# Nanobody swaps against an antibiotic biosynthesis monooxygenase

The target is an antibiotic biosynthesis monooxygenase from a Flavobacteriales bacterium, possibly a single domain of the protein.

Target sequence: MFAKTPKPPYFTVVFTSQRTRVEEGYTEMNDSLWNDAQKLGGFLGSESLRNEDGFGVTVLYFKDMETIQEWSKYQKHLRTKEMGKRKWYEGYRVRIGKVEREYGMG

The binder is a 117-residue nanobody (VHH), numbered sequentially rather than by an antibody scheme.

Starting sequence: QVQLVESGGGLVQSGDSLRLSCTASGRTESIFLMGWYRQAPGKRRELVADITVGRSASYADSVKGRFTISRDNTKDTVYLQMNSLKPEDTAVYYCNAFDAEDLTLYWGKGTQVTVSS

Predicted complex (target, then binder):
């Protein structure tokens, strides 16, 4: 489902990743990250997909950089407690952007 | 770490202009966004203007047409040209910078702008 973002400008964080085979604890960690993002007043939504080979994309939408910083502090703290990112990911990329224009159909 | 140093604040009359500048130093190569916020007494800090490394600028509605933000990436410096100043522009103006590598928002100490009627 499409995120219901407001009129630009706003900001994106694009997280692309390759999963390992390890499933232990992942759903709990992943759910915690997104549930806590939803509690932030500047979180505008997300869109996510992962294929059968474990490659995935999550796009997060934020009102401002302060919100991104608050989310990142929580994310870092949580991942440190759960034995680091190498357990669940072979690799990942984080890309930060500004949305200046949007249009769509449907 | 990133350090930010603001300059250009002061006391002016209604209708005057001021130019603020803010220079970033330290690990500046991944700074994505620089900007200005302001805080008047008894009010919450609010965005005035920001600008990306690609020079995409955004402005609060209250300053559009009067303020212009610009950025010199070779000097890691952002400028805020403030024209047609009004008493309601009186505030402490804070520079900030967002570093995309550590996802951290760094703040300057602020510079006072006071506009008398």
């Amino acid at each position: 489902m499409f995120a219901k973002t407001p009129k630009p400008p706003y900001f994106t964080v694009v997280f692309t990743s390759q999963r390992t085979r390890v499933e232990e604890g992942y759903t709990e960690m992943n759910d915690s990250l997104w549930n806590d993002a939803q509690k932030l007043g500047g979180f505008l939504g997300s869109e996510s997909l992962r294929n059968e080979d474990g490659f995935g994309v999550t796009v997060l939408y934020f009102k401002d950089m302060e919100t991104i910083q608050e989310w990142s502090k929580y994310q870092k703290h949580l991942r440190t407690k759960e034995m680091g990112k190498r357990k669940w990911y072979e690799g990942y990329r984080v890309r930060i952007g500004k949305v200046e224009r949007e249009y769509g159909m449907g | 770490q990133v350090q930010l140093v603001e300059s250009g604040g002061g006391l002016v009359q209604s209708g005057d202009s001021l130019r603020l500048s803010c220079t970033a130093s330290g690990r500046t190569e991944s700074i994505f966004l620089m900007g200005w916020y302001r805080q008047a007494p008894g009010k919450r800090r609010e965005l005035v203007a920001d600008i990306t490394v690609g020079r995409s600028a955004s402005y609060a509605d209250s300053v559009k047409g009067r303020f212009t933000i610009s950025r010199d990436n070779t000097k890691d410096t952002v400028y805020l040209q403030m024209n047609s100043l009004k008493p309601e522009d009186t505030a402490v103006y804070y520079c900030n910078a967002f570093d995309a590598e550590d996802l951290t928002l760094y703040w300057g100490k602020g510079t006072q702008v006071t506009v008398s009627s």

The site on the target spans helical residues M65, E66, I68, Q69, W71 and S72, strand residues F11, I96, G97 and K98, and loop residues P9 and E100. Every structure and binding outcome here comes from prediction, not measurement.

All swaps are in the binder. Each variant is built from and compared with the parent sequence, meaning the best design so far.

## T52->K and A100->F

T52 in CDR2 rests against target K98, and A100 in CDR3 against target I96. The swaps are predicted to destabilize the complex greatly. No reliable pose emerges. Lysine may repel target K98, or phenylalanine may crowd the strand.

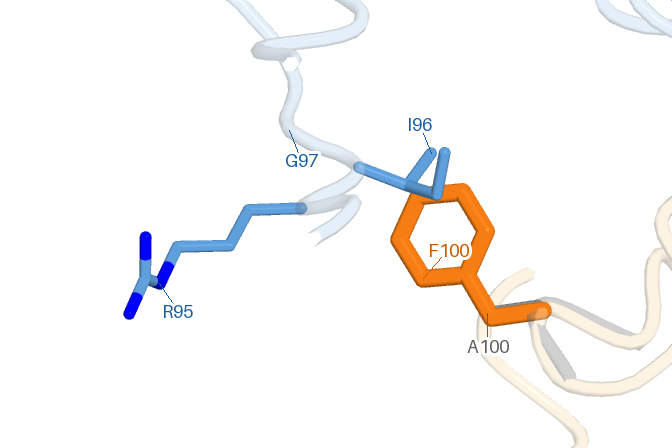
A100->F overlaid on the parent pose near target R95, I96 and G97, with the old side chain gray, the new one orange and target residues blue. These views use one predicted model apiece and draw its polar contacts as dashes; the text counts only contacts that most of the models share.

## T52->W and S56->D

T52 contacts target K98, while S56, also in CDR2, hydrogen-bonds to target K98 and E100. Predicted affinity turns out far lower, and the binder's placement is uncertain. Tryptophan may be too bulky, and aspartate would bring negative charge close to target E100.

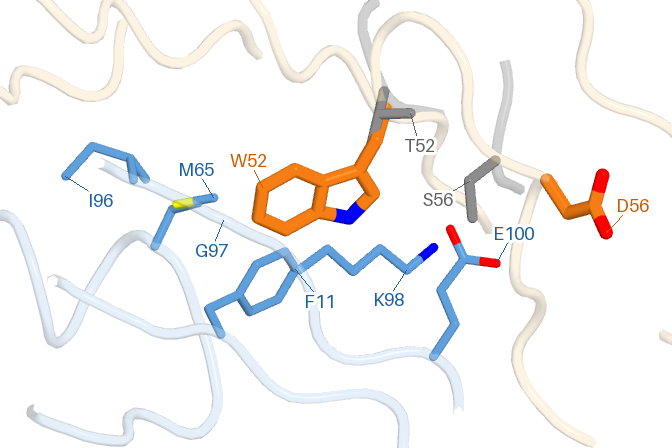
T52->W and S56->D overlaid on the parent pose, with target F11, M65, I96, K98 and E100.

## L33->I and S58->R

Consider L33 in CDR1, which lies against target F11 and M65, and S58 in CDR2, which hydrogen-bonds to target K98. Swapping them hurts predicted binding. I33 keeps the same partners, but R58 leans on target F11 and gives up the hydrogen bond, plausibly the cost here.

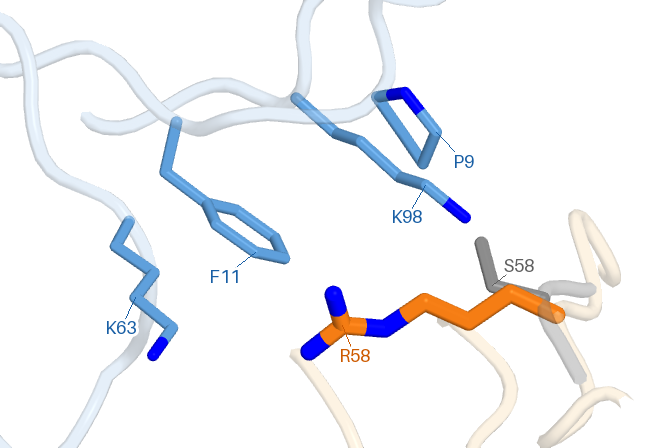
S58->R near target P9, F11, K63 and K98.

## F98->Y and A100->M

In CDR3, F98 sits against target M65 and I68, and A100 against target I96. The modelled outcome is a much less stable complex, without a trustworthy pose. Tyrosine may push a hydroxyl into a nonpolar patch, or methionine may need more room than position 100 offers.

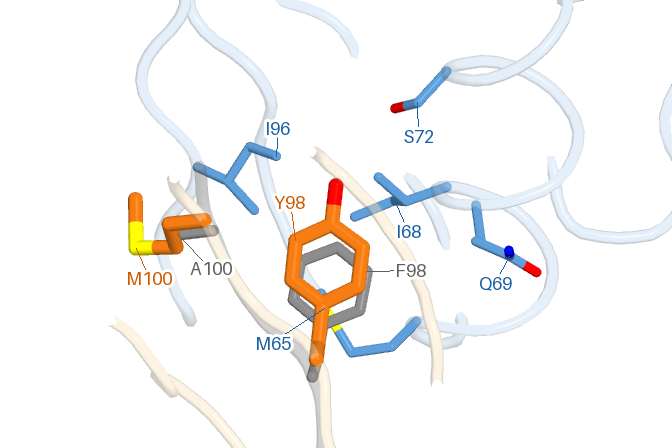
F98->Y and A100->M beside target M65, I68, Q69, S72 and I96.

## L103->M and T104->I

L103 in CDR3 lies across target S72 and I96, and its neighbor T104 only grazes target Q69. Computed affinity comes out higher. Both new residues keep the old partners, so the contacts do not explain the gain. Flexible methionine may fit better between helix and strand, or isoleucine may steady the loop. This variant becomes the parent sequence.

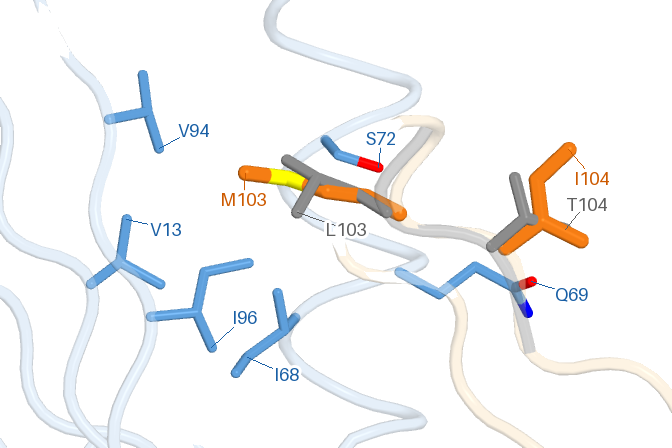
L103->M and T104->I with target I68, Q69, S72, V94 and I96.

## D50->L and S58->Q

D50 in CDR2 just brushes target F11, while S58 hydrogen-bonds to target K98. These swaps badly hurt predicted binding. L50 grazes target F11 and K98, and Q58 rests on target P9 without the old hydrogen bond.

The binder's T52 and S56 also lose their packing on target K98, and S56 its backbone hydrogen bond. Binder Y37 gains a hydrogen bond to target E66 and M103 reaches target V94, but these apparently cannot offset the loosening of CDR2.

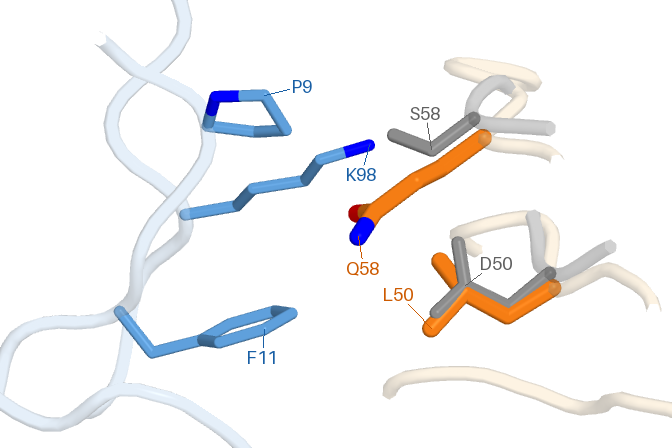
D50->L and S58->Q near target P9, F11 and K98.

## S56->I and A57->T

S56 hydrogen-bonds to target K98 and E100, and A57 has only glancing contact with that lysine. The result is a large predicted destabilization. I56 merely rests against target E100, while T57 stays marginal. Isoleucine has no hydroxyl, and the lost hydrogen bonds probably outweigh a new salt bridge between binder D50 and target K98.

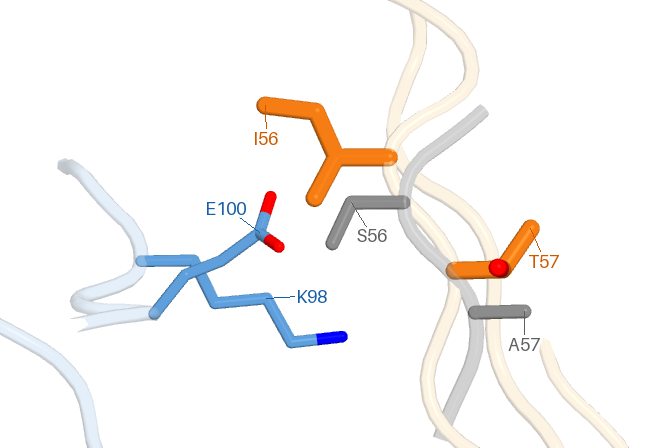
S56->I and A57->T beside target K98 and E100.

## F98->L and I104->S

In the current parent, F98 covers target M65, I68 and I96, while I104 skims target Q69. Expected affinity is far lower, with no dependable pose. Leucine may underfill the space that the ring occupies, although serine could also unsettle CDR3.

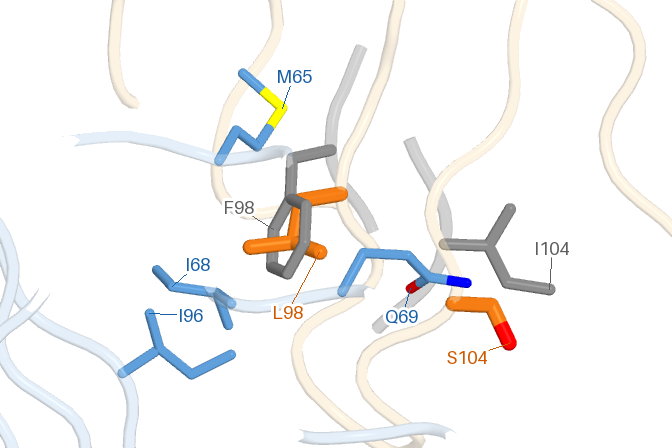
F98->L and I104->S with target M65, I68, Q69 and I96.

## F32->A and I104->L

Take F32 in CDR1, nestled among target F11, M65, I96 and G97, and I104, at the fringe of target Q69. Swapping them does serious harm to predicted binding and leaves the pose unresolved. Removing the ring probably opens a nonpolar cavity, though L104 may share the blame.

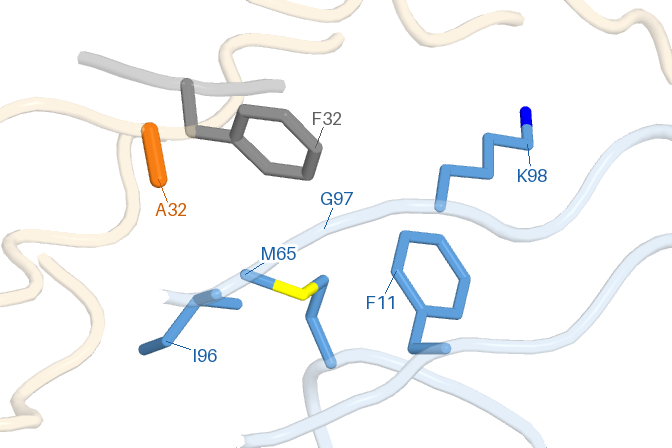
F32->A among target F11, M65, I96, G97 and K98.

## F32->P and S56->W

F32 fills the patch around target F11 and I96, and S56 hydrogen-bonds to target K98 and E100. In the model, the pair strongly destabilizes the complex, and no convincing pose is found. Proline offers less surface and constrains the backbone, while tryptophan replaces a small polar group with bulk. Either could be responsible.

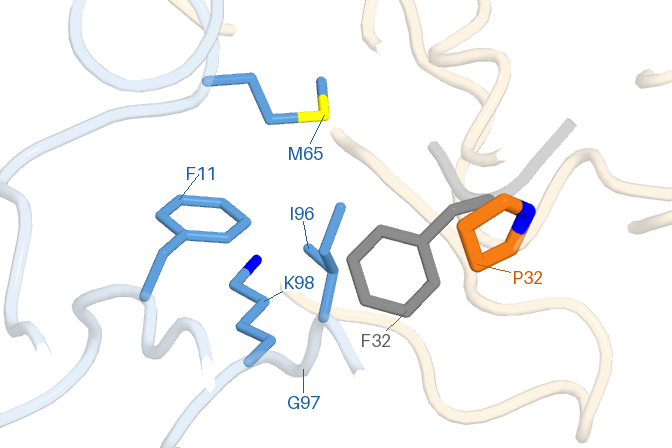
F32->P with target F11, M65, I96, G97 and K98.

## A57->Y and F98->Y

A57 lightly touches target K98, and binder F98 lies on target M65, I68 and I96. Predicted affinity drops steeply, and the docking is uncertain. Both variants with Y98 have now fared poorly, suggesting an unwelcome hydroxyl, but each carries a second enlarged side chain.

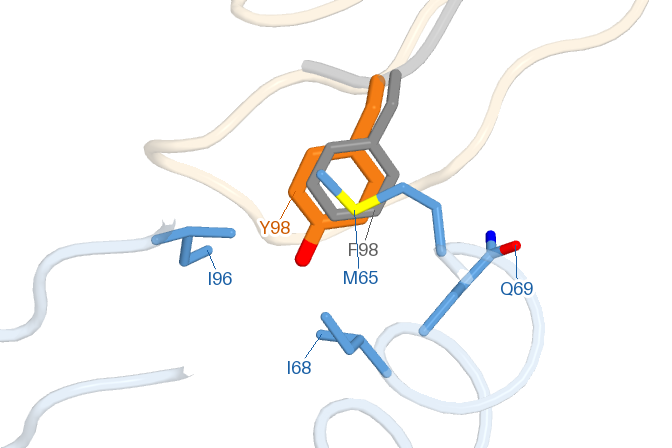
F98->Y against target M65, I68, Q69 and I96.

## F32->K and L105->M

Here F32, on the patch around target F11, changes along with L105 in CDR3, which contacts target E66 and makes a backbone hydrogen bond to target Q69. Predicted binding suffers heavily, and no pose is credible. Burying lysine's charge seems the likelier problem, since methionine could in principle keep a backbone bond.

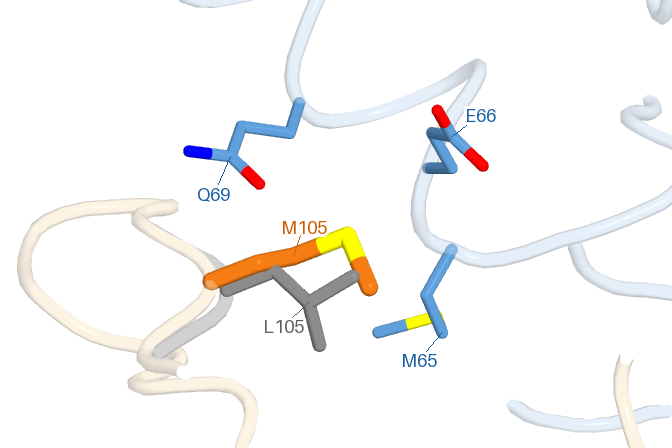
L105->M beside target M65, E66 and Q69.

## L33->F and D50->L

L33 rests on target F11 and M65, and D50 sits at the edge of that same phenylalanine. The computed outcome is a far less stable complex with no well-defined pose. L50 appeared in an earlier poor variant, so losing the aspartate may matter, and this pair says little about a ring at 33 alone.

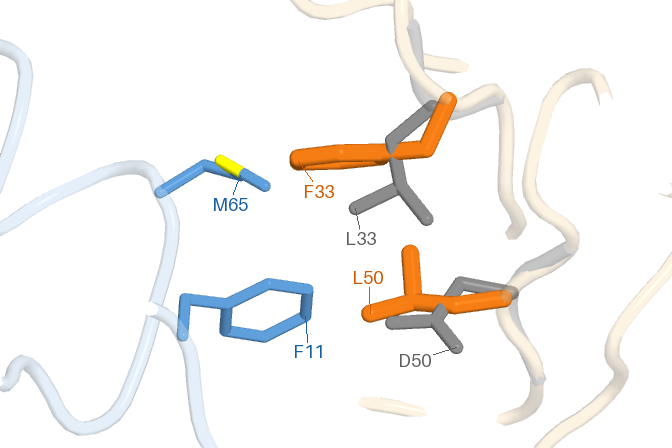
L33->F and D50->L overlaid on the parent pose near target F11 and M65.

## F32->V and D50->S

F32 contacts target F11, M65, I96 and G97, while D50 hardly reaches target F11. Modelled affinity ends up much lower, and the binder cannot be placed reliably. Valine is nonpolar but probably too short to stand in for the ring. Removing the charge at 50 may also contribute.

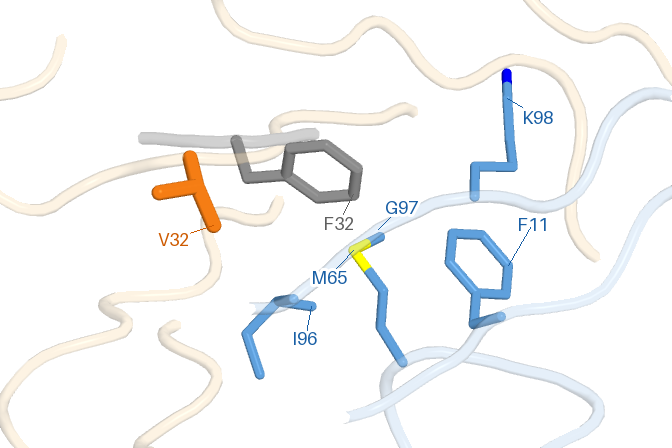
F32->V among target F11, M65, I96, G97 and K98.

## L33->Y and A100->S

Now to L33, against target F11 and M65, and A100, which in this parent only grazes target I96. The swaps help predicted binding. Y33 and S100 keep those partners, while binder F98 gains contact with target Q69 and L105 with target M65.

The tyrosine ring may cover the nonpolar patch more fully, with serine small enough to let CDR3 settle against the helix. Neither swap is tested alone, so the credit stays with the pair. This variant becomes the parent sequence.

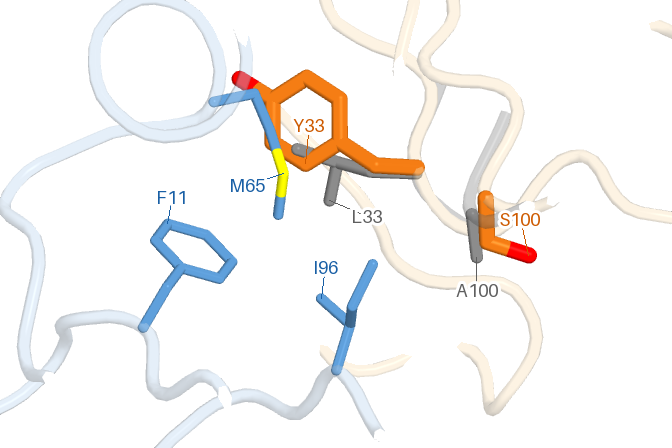
L33->Y and A100->S with target F11, M65 and I96.

## I104->P and L105->F

I104 brushes target Q69, and L105 lies on target M65 and E66 with its backbone hydrogen-bonded to Q69. The prediction is severe destabilization, with no firm pose. Proline may distort the backbone next to that bond, or phenylalanine may crowd the helix.

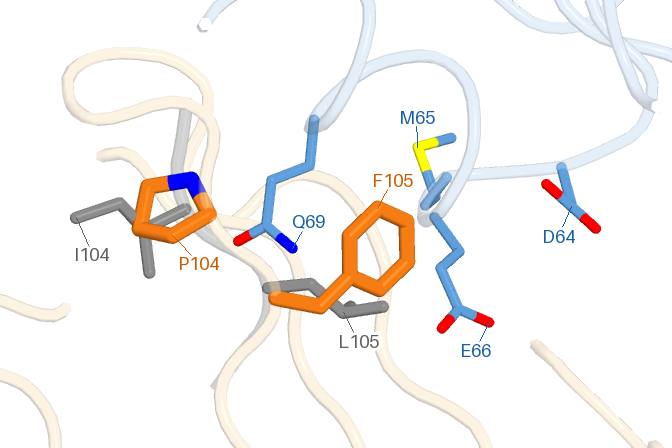
I104->P and L105->F overlaid on the parent pose near target D64, M65, E66 and Q69.

## A57->G and I104->L

Both old residues are peripheral, with A57 grazing target K98 and I104 grazing target Q69. Predicted affinity turns out far lower. L104 sits more fully on target Q69, and binder D50 forms a salt bridge with target K98, but G57 has no lasting contact.

Binder S56 loses its hydrogen bonds to target K98, and F32 parts from target F11. Glycine may loosen CDR2, or leucine may shift the whole binder.

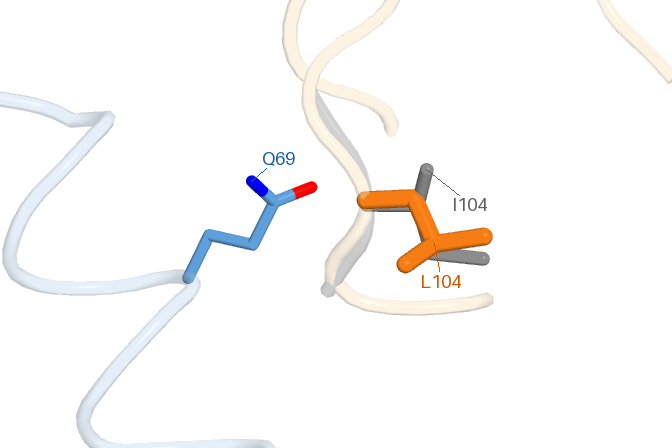
I104->L beside target Q69.

## M103->L and I104->T

These swaps restore the starting residues where M103 contacts target S72 and I96 and I104 skims target Q69. They hurt predicted binding. L103 keeps both partners and even adds a backbone hydrogen bond to target S72, while T104 stays marginal. The contacts do not account for the loss, but it agrees with the earlier preference for M103 and I104 together.

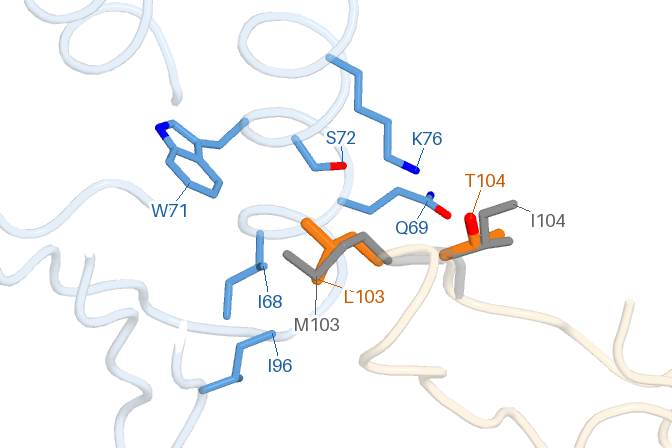
M103->L and I104->T with target I68, Q69, W71, S72 and I96.

## S56->W and M103->N

S56 hydrogen-bonds to target K98 and E100, and M103 spans target S72 and I96. The complex is predicted to be greatly destabilized, and its pose is in doubt. Tryptophan probably disrupts the polar contacts, and the shorter, polar asparagine seems a poor partner for target I96.

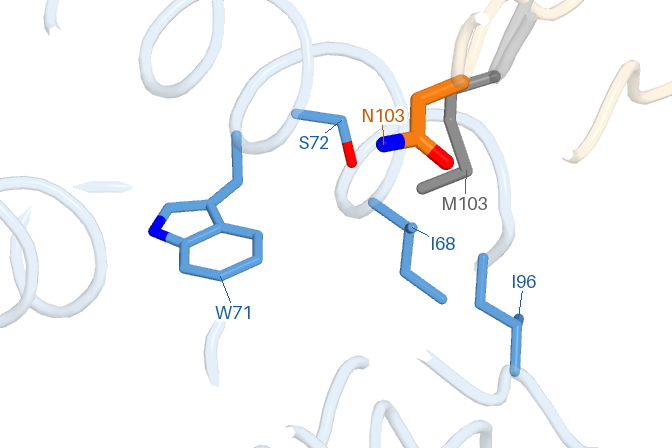
M103->N near target I68, W71, S72 and I96.

## The overall best design

The best design carries L33->Y, A100->S, L103->M and T104->I. It is predicted to bind far better than the starting sequence, with a confidently modelled interface.

Final sequence: QVQLVESGGGLVQSGDSLRLSCTASGRTESIFYMGWYRQAPGKRRELVADITVGRSASYADSVKGRFTISRDNTKDTVYLQMNSLKPEDTAVYYCNAFDSEDMILYWGKGTQVTVSS

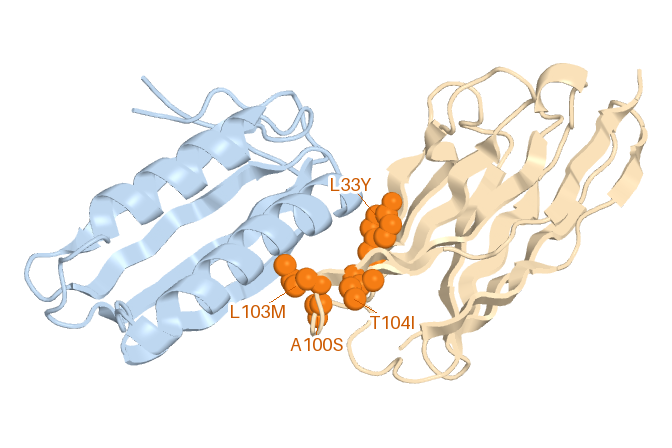
The final complex, with the target pale blue, the binder pale orange and side chains that differ from the start as orange spheres.

## What this target wants from a binder

Since the swaps come in pairs, preferences at single positions remain inferences. The predictions favor aromatic cover over the nonpolar patch formed by target F11, M65, I68 and I96. Binder F32 and F98 supply it, and every variant replacing either fares far worse. Y33 suits the same patch when paired with a small serine at 100.

At target K98 and E100, the predictions favor small hydroxyl-bearing side chains. Binder T52 rests against the lysine, while S56 and S58 provide hydrogen bonds. D50 and A57 make little contact but appear worth keeping, perhaps because they support this arrangement.

Along the target helix, the models prefer binder M103 with I104, the methionine reaching target S72 and I96. They also favor keeping L105, which lies on target M65 and E66 and hydrogen-bonds through its backbone to target Q69.

The predictions argue against smaller or charged residues at binder position 32, tyrosine or leucine at 98, and bulk at 52, 56, 58 or 100. They also discourage trading CDR2's hold on target K98 for other contacts, since even variants that gain a salt bridge there are predicted to bind far more weakly when S56's bonds to that lysine are lost.